# Nanobody variants against a Verrucomicrobiaceae plasmid stabilization protein

Target, the plasmid stabilization protein: MLPAVFHQEAIQELEEAVVWYAERSPRVAARFQEAIEAGVRSAQEHPERHAFLRQTGKRAVRLDRYPYLIVYEQHPGHIWINAIAHEKRHPDYWLGREL

Starting nanobody (VHH), numbered sequentially along the chain: QVQLVESGGGLVQAGGSLRLSCAVSGRSVIYLTVGWFRQAPGKEREFVAGIEGLDGETYVADSAKGRFTISRDNAKNSVYLQMDSLKPEDTALYYCAANFVWGPEVISDAELYEYWGQGTQVTVSS

Here is the predicted structure of the unmutated complex.
Amino acid sequence: MLPAVFHQEAIQELEEAVVWYAERSPRVAARFQEAIEAGVRSAQEHPERHAFLRQTGKRAVRLDRYPYLIVYEQHPGHIWINAIAHEKRHPDYWLGREL
Amino acid sequence: QVQLVESGGGLVQAGGSLRLSCAVSGRSVIYLTVGWFRQAPGKEREFVAGIEGLDGETYVADSAKGRFTISRDNAKNSVYLQMDSLKPEDTALYYCAANFVWGPEVISDAELYEYWGQGTQVTVSS
Repeated sequence: MLPAVFHQEAIQELEEAVVWYAERSPRVAARFQEAIEAGVRSAQEHPERHAFLRQTGKRAVRLDRYPYLIVYEQHPGHIWINAIAHEKRHPDYWLGREL
Repeated sequence: QVQLVESGGGLVQAGGSLRLSCAVSGRSVIYLTVGWFRQAPGKEREFVAGIEGLDGETYVADSAKGRFTISRDNAKNSVYLQMDSLKPEDTALYYCAANFVWGPEVISDAELYEYWGQGTQVTVSS
């Protein structure tokens, strides 16, 4: 299982999404956090399993019940989490994120 | 952006207990991996205990296993190191540190920690 290294903006996006769900239902926010944790773990365990996002060169885990993507790249020895992105947002804002 | 402030150090007799606190600001603690490290005079810095971001999994170095417990209080945005059965060899400057890396294989790797506190002194007398 590879370590997952987060871009700080991806952490901020996760926090913002969790706050948004929590304002509506703390229970839904907790389930969203669990879904994110599971998605990150899946990318850590099987980094080559998830499909590339078209025209980005990056892979994404699609959450089953939430309109969010965990956008990542596989590097030697780790995965790099670029974004926790809402499905309907354009990728332009995170395409340039690098370590 | 992330700032860490340790407290709770002091002088204690062998066999005693202390609880160290790491107050985190600038980011919610649940998204960070937080580790405690210590450095005694003339020795290299060593990992003591850590808590992984989000899922809150904890890890304790062999030298502290069974004696030290790490925990996180999300409401206070803080991480604690409960130190029991203290020994003179636990005397050191204790630092909390944080990063955005999730994964048990690297939690003890000080080079991956981006943010560091100033340290709090723990002195255990015999």

All structures and outcomes here are computed predictions, and none has been confirmed by experiment.

## Phe100→Pro

In the nanobody's CDR3, Phe100 forms a backbone-to-backbone hydrogen bond with target Phe6 and rests against target Gln8 and Ile11. With proline here, predicted affinity falls sharply, so the starting design remains the incumbent, the best so far. The variant has no reliable placement on the target. Proline lacks both the ring and a backbone NH, which probably undermines the packing and the backbone pairing together.

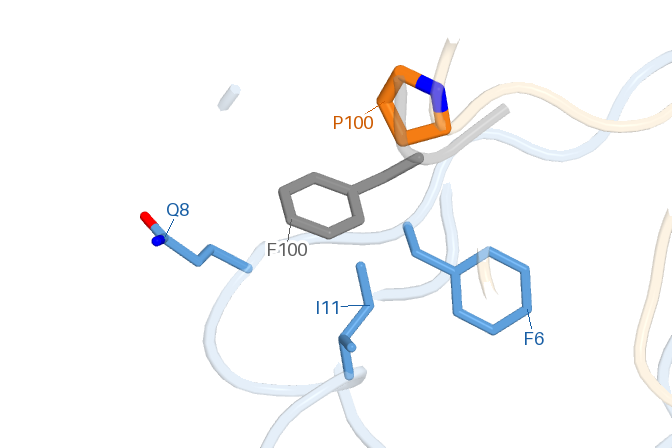
Phe100→Pro beside target Phe6, Gln8 and Ile11, with the old side chain gray, the new one orange and target residues blue. Each close-up shows one of several predicted models, with close polar atoms joined by dashes; some don't hold up in repeat predictions, and the text doesn't count them.

## Tyr31→Leu + Gly103→Ser

Tyr31 in CDR1 lies against the target's helical Ile11, Leu14 and Glu15, while Gly103 in CDR3 grazes target Pro3 and Gln44. The pair ranks worse than the incumbent, and its binding position is uncertain. A lost aromatic ring or a crowded glycine site could be responsible, but the two cannot be separated here.

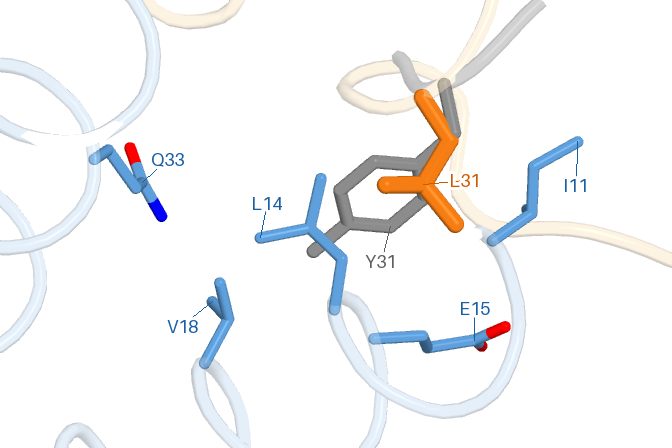
Tyr31→Leu with target Ile11, Leu14, Glu15, Val18 and Gln33.

## Tyr31→Ser

This swap changes only the tyrosine that covers target Ile11, Leu14 and Glu15. Computed binding goes down steeply, and no dependable pose emerges. Serine keeps a hydroxyl but is probably too short to stand in for tyrosine against the helix.

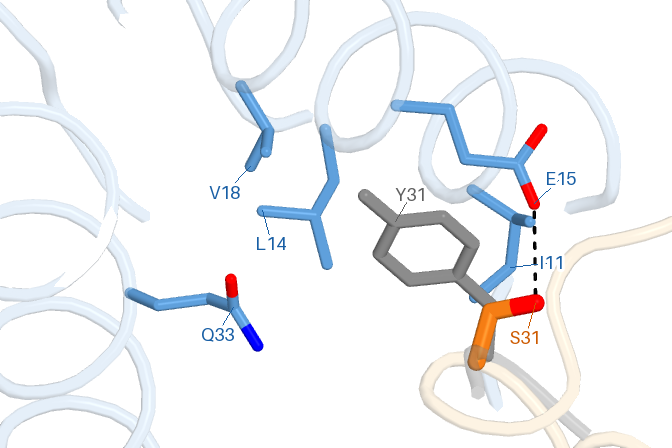
Tyr31→Ser with target Ile11, Leu14, Glu15, Val18 and Gln33.

## Gly53→Ile

Gly53 in CDR2 has no consistent contact with the target. The isoleucine variant scores above the incumbent and takes its place.

Ile53 makes no lasting contact either, but the interface shifts. Binder Ser28 and Tyr31 gain hydrogen bonds to target Glu15 and Gln33, respectively, and binder Trp102 meets target Glu37. Binder Arg27 loses target Ile11 and its salt bridge to target Glu15, and binder Asp55 stops pressing on target Glu37. The benefit seems indirect, perhaps because a branched residue restricts a flexible loop.

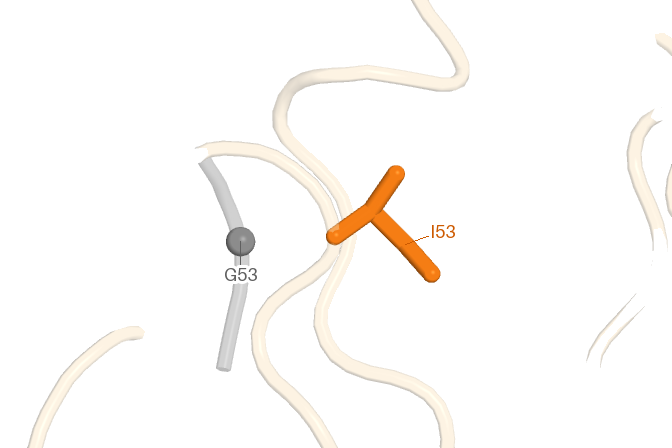
Gly53→Ile, with the old binder laid onto the new pose and no target residue close enough to draw.

## Ile30→Asn + Val101→Ile

Ile30 in CDR1 has no regular partner on the target, and Val101 in CDR3 sits against the target's strand residue Val5. Predicted affinity is about level, and the incumbent stays.

Asn30 is also unengaged, while Ile101 only brushes target Pro3, Ala4 and Val5. Binder Leu112 picks up target His78, but binder Tyr31 and Leu54 lose their hydrogen bond and packing, respectively, with target Gln33. These changes may offset each other.

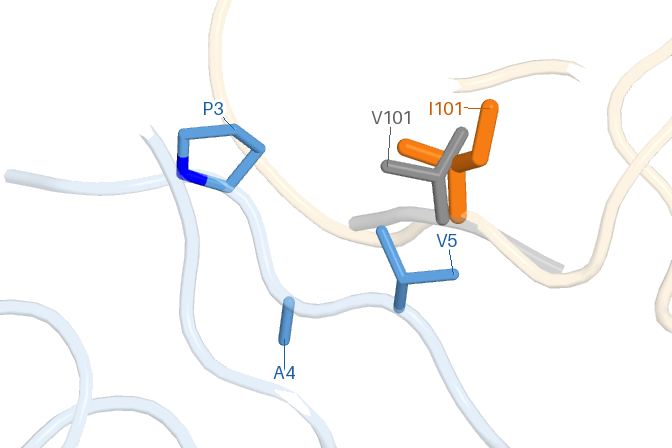
Val101→Ile with target Pro3, Ala4 and Val5.

## Gly103→Leu

Gly103 makes glancing contact with target Pro3 and Gln44. Leucine in its place ranks far worse, leaving the complex poorly defined. The loop may need glycine's small size or unusual backbone angles beside Trp102, which pairs its backbone with target Ala4.

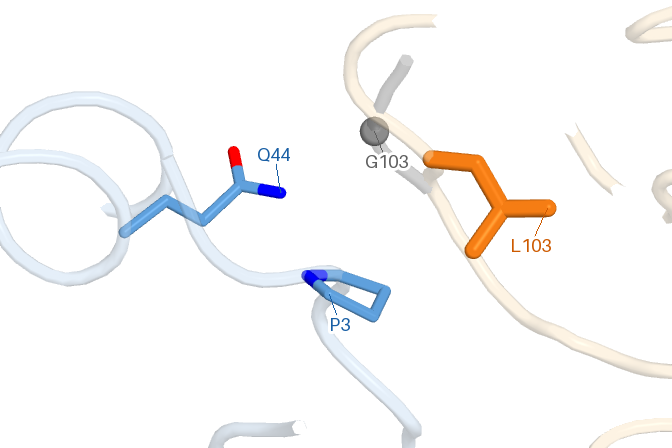
Gly103→Leu with target Pro3 and Gln44.

## Ile30→Asn + Leu32→Pro

These CDR1 residues flank Tyr31, and neither touches the target consistently. Together the swaps send computed binding far down, and the nanobody finds no convincing position. A distorted CDR1 is plausible, though this variant alone cannot assign the cause.

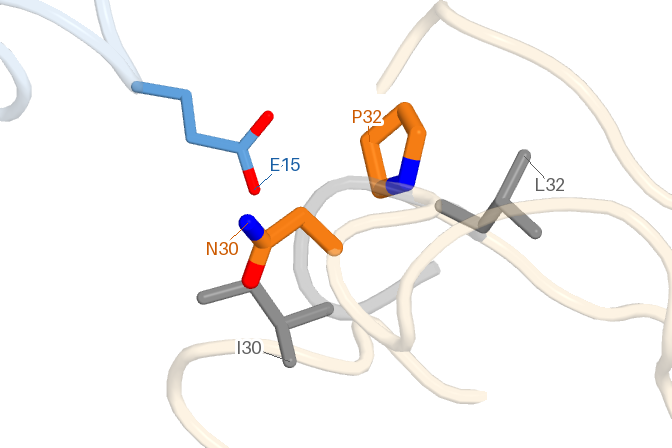
Ile30→Asn + Leu32→Pro near target Glu15, with the variant laid onto the earlier design's pose.

## Leu32→Pro

Here Leu32, which has no stable target contact, is replaced alone. The variant scores far below the incumbent, again without a trustworthy pose. Proline is therefore sufficient for a loss like the previous one. It probably disrupts the backbone that positions Tyr31.

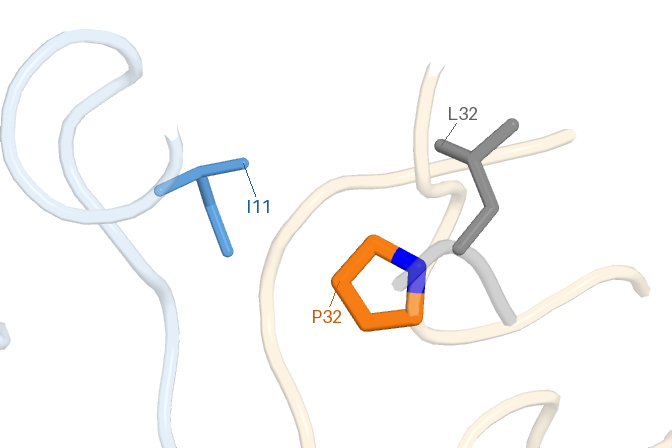
Leu32→Pro near target Ile11, with the variant laid onto the earlier design's pose.

## Leu54→Ile + Phe100→Pro

In the incumbent, Leu54 of CDR2 leans on target Gln33, and Phe100 touches target Ile11 while pairing with the backbone of target Phe6. Predicted affinity falls a long way, and the docking becomes unreliable. Pro100 alone did the same to the starting design, so it is the likely cause, and little can be learned about Ile54.

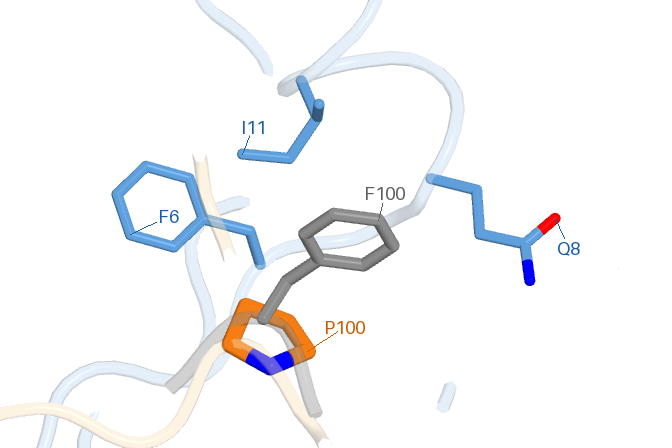
Phe100→Pro with target Phe6, Gln8 and Ile11, the variant laid onto the earlier design's pose.

## Ile30→Asn

Ile30, with no persistent target contact, is now the only residue changed. Computed binding is essentially unchanged, and the swap is not kept. Asn30 finds no partner, which may explain why either a polar or a nonpolar side chain fits. Binder Tyr31 loses its hydrogen bond to target Gln33 at no evident cost.

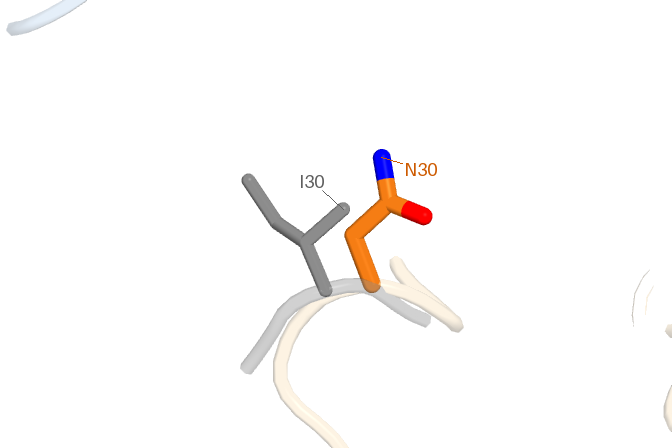
Ile30→Asn, with no target residue close enough to draw.

## Pro104→Tyr

Pro104 in CDR3 touches Met1 at the target's N-terminus. The tyrosine variant ranks about even with the incumbent, which stays. Tyr104 holds no regular contact, while binder Arg27 gains one with target Gln12. The contact with target Met1 appears dispensable.

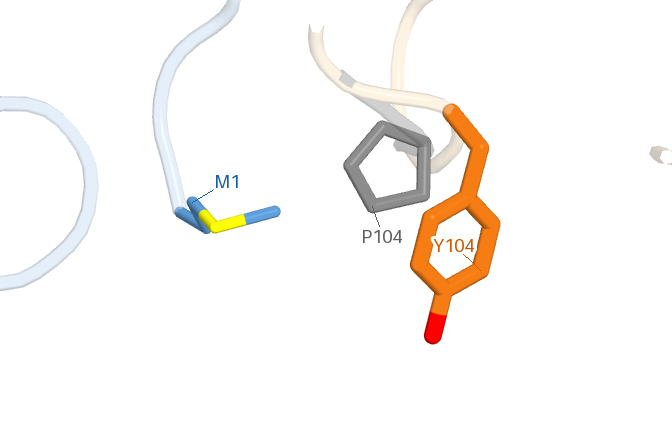
Pro104→Tyr with target Met1.

## Tyr31→Phe

Tyr31 covers target Ile11, Leu14 and Glu15 and, in the incumbent, hydrogen-bonds to target Gln33. Removing its hydroxyl makes predicted affinity fall sharply, and the pose is no longer credible.

Taken with the serine variant, this suggests that the site needs both the ring and its polar tip. The bond to target Gln33 is not a full explanation, since other variants lose it and hold their rank.

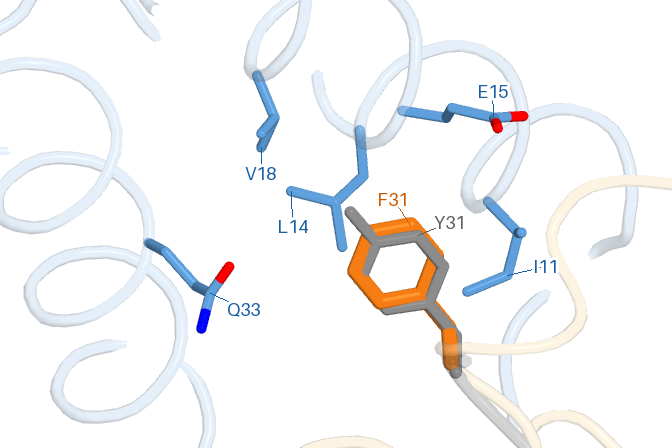
Tyr31→Phe with target Ile11, Leu14, Glu15, Val18 and Gln33.

## Phe100→Val

Phe100 supplies a backbone bond to target Phe6 and a ring against target Ile11. With valine, the design scores far below the incumbent and cannot be placed with confidence. Valine retains the backbone NH that proline lacks, so the side chain evidently matters too. It may be too short to cover target Ile11.

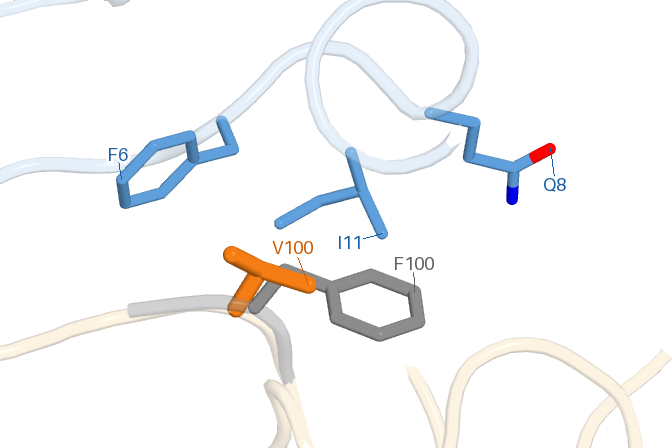
Phe100→Val with target Phe6, Gln8 and Ile11, the variant laid onto the earlier design's pose.

## Ile30→Asn + Asp55→Gln

Ile30 is still unengaged, and Asp55 in CDR2 holds a negative charge near the target's negative Glu37. Computed binding goes up, and the new incumbent carries both swaps along with Ile53.

Gln55 lies against target Glu37 and forms a backbone hydrogen bond with it, while Asn30 skims target Gln33. Binder Arg27 regains target Ile11 and the salt bridge to target Glu15, and adds a hydrogen bond to target Gln12. Binder Ser28 loses its bond to target Glu15, and binder Leu112 loses a contact with target Pro3. Since Asn30 alone made no difference, adding Gln55 is what brings the gain, probably by relieving charge repulsion.

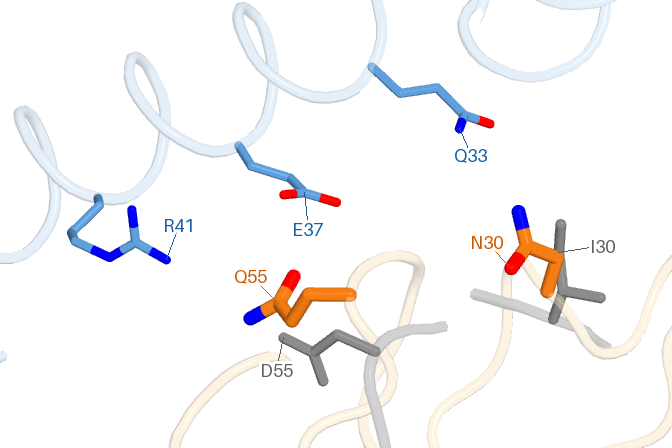
Ile30→Asn + Asp55→Gln with target Gln33, Glu37 and Arg41.

## Val106→Pro

Val106 in CDR3 rests on target Pro3. The proline variant ranks much worse. Pro106 keeps that contact, binder Gln55 gains a hydrogen bond to target Glu37, and binder Ile53 loses a contact that the incumbent makes with target Phe6. These small changes do not explain so large a drop, though proline may strain CDR3.

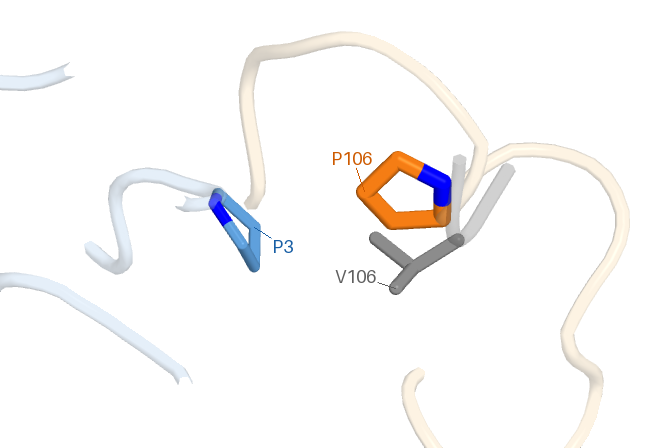
Val106→Pro with target Pro3.

## Ser28→Thr

Ser28 in CDR1 now only grazes target Glu15. Predicted affinity rises with threonine, and this variant becomes the incumbent.

Thr28 nestles against target Ile11 and Glu15. Binder Arg27 gives up target Ile11 and its bond to target Gln12, and binder Ile53 leaves target Phe6. Threonine's extra methyl group probably improves the fit to the helix, while its hydroxyl still suits the polar surroundings.

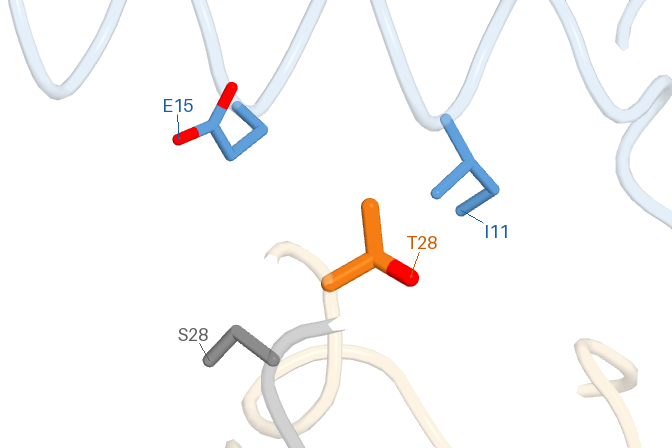
Ser28→Thr with target Ile11 and Glu15.

## Phe100→Tyr

In this incumbent, Phe100 contacts target Gln8 and Ile11 and keeps its backbone bond to target Phe6. Adding a hydroxyl makes computed binding go down. Tyr100 preserves the bond and the contact with target Ile11 but loses target Gln8. The longer, more polar side chain may sit less snugly.

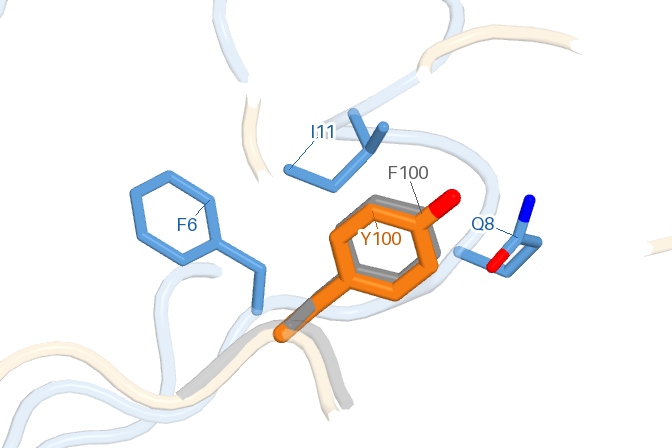
Phe100→Tyr with target Phe6, Gln8 and Ile11.

## Phe100→Trp + Glu114→Arg

Phe100 lies against target Gln8 and Ile11 and pairs with target Phe6, while Glu114 in CDR3 lightly touches target Gln8. This combination scores below the incumbent.

Trp100 keeps those interactions and also presses on target Phe6, whereas Arg114 has no lasting contact. Binder Trp102 gains target Leu14 and Glu37, binder Leu112 gains target Pro3, and binder Tyr31 loses its bond to target Gln33. The extra packing does not translate into a better rank, and the loss could stem from the larger ring, the reversed charge or both.

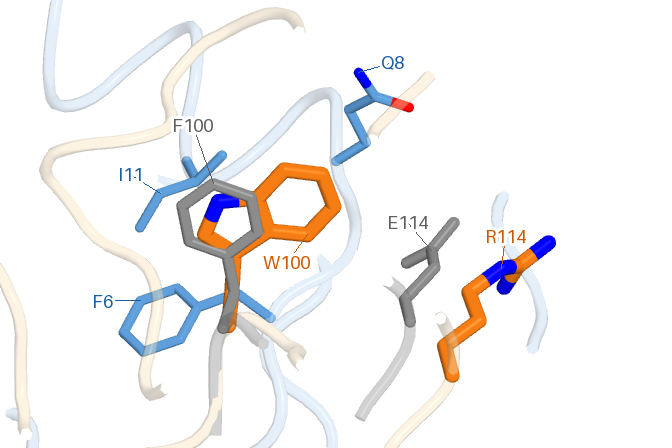
Phe100→Trp + Glu114→Arg with target Phe6, Gln8 and Ile11.

## Gln55→Glu

Gln55 has only a faint contact with target Glu37 in the incumbent. With glutamate, predicted affinity falls steeply. Glu55 puts a negative charge back beside target Glu37, and a new contact between binder Trp102 and that residue does not compensate. Because glutamine and glutamate are nearly the same shape, repulsion is the likely reason, consistent with the earlier gain on replacing Asp55.

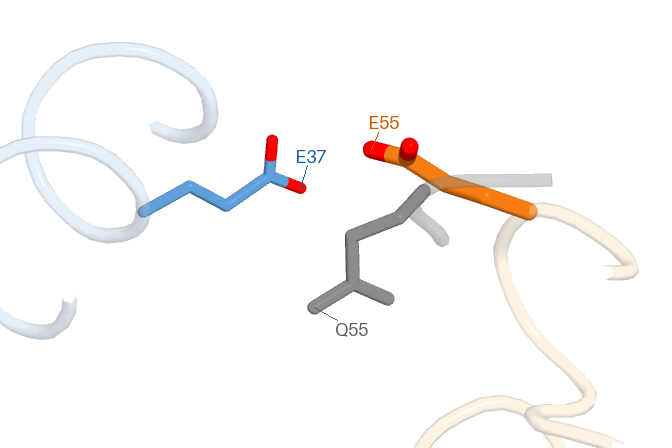
Gln55→Glu with target Glu37.

## The final design

The best design carries Ser28→Thr + Ile30→Asn + Gly53→Ile + Asp55→Gln. It ranks far better than the start, and its interface is predicted with confidence.

Final sequence: QVQLVESGGGLVQAGGSLRLSCAVSGRTVNYLTVGWFRQAPGKEREFVAGIEILQGETYVADSAKGRFTISRDNAKNSVYLQMDSLKPEDTALYYCAANFVWGPEVISDAELYEYWGQGTQVTVSS

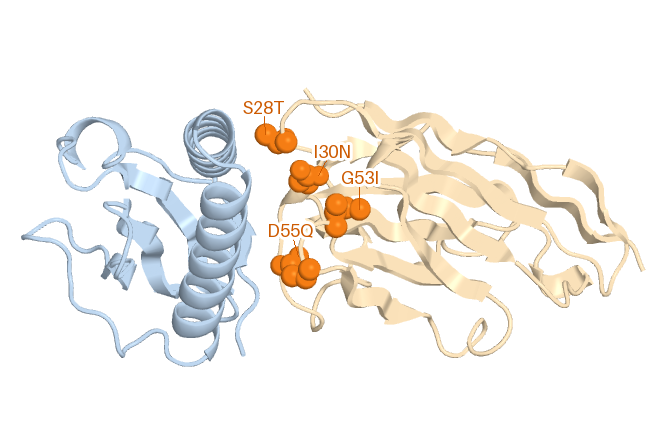
The whole final complex, with the target pale blue, the binder pale orange and the side chains that differ from the start as orange spheres.

## What the predictions favor

The target's N-terminal strand favors backbone pairing with CDR3: binder Phe100 with target Phe6, and binder Trp102 with target Ala4. Trp102, which is never swapped, also contacts target Phe6, Val40 and Gln44. Binder Val101 and Val106 supply small nonpolar side chains for target Val5 and Pro3, and binder Tyr115 hydrogen-bonds to target Gln8. At binder position 100, phenylalanine outranks every alternative tried, with aromatic replacements costing less than valine or proline.

The target helix bearing Ile11, Leu14 and Glu15 favors tyrosine at binder position 31, within reach of target Gln33, and threonine over serine at 28. Binder Arg27 also rests against target Glu15. Near target Glu37, where binder Leu54 sits, the predictions prefer neutral glutamine at 55. Isoleucine at 53 appears to help indirectly, while 30 and 104 tolerate the swaps tried.

The predictions argue against an acidic residue at binder position 55, proline at 32, 100 or 106, bulk in place of Gly103, and even a conservative change to Tyr31.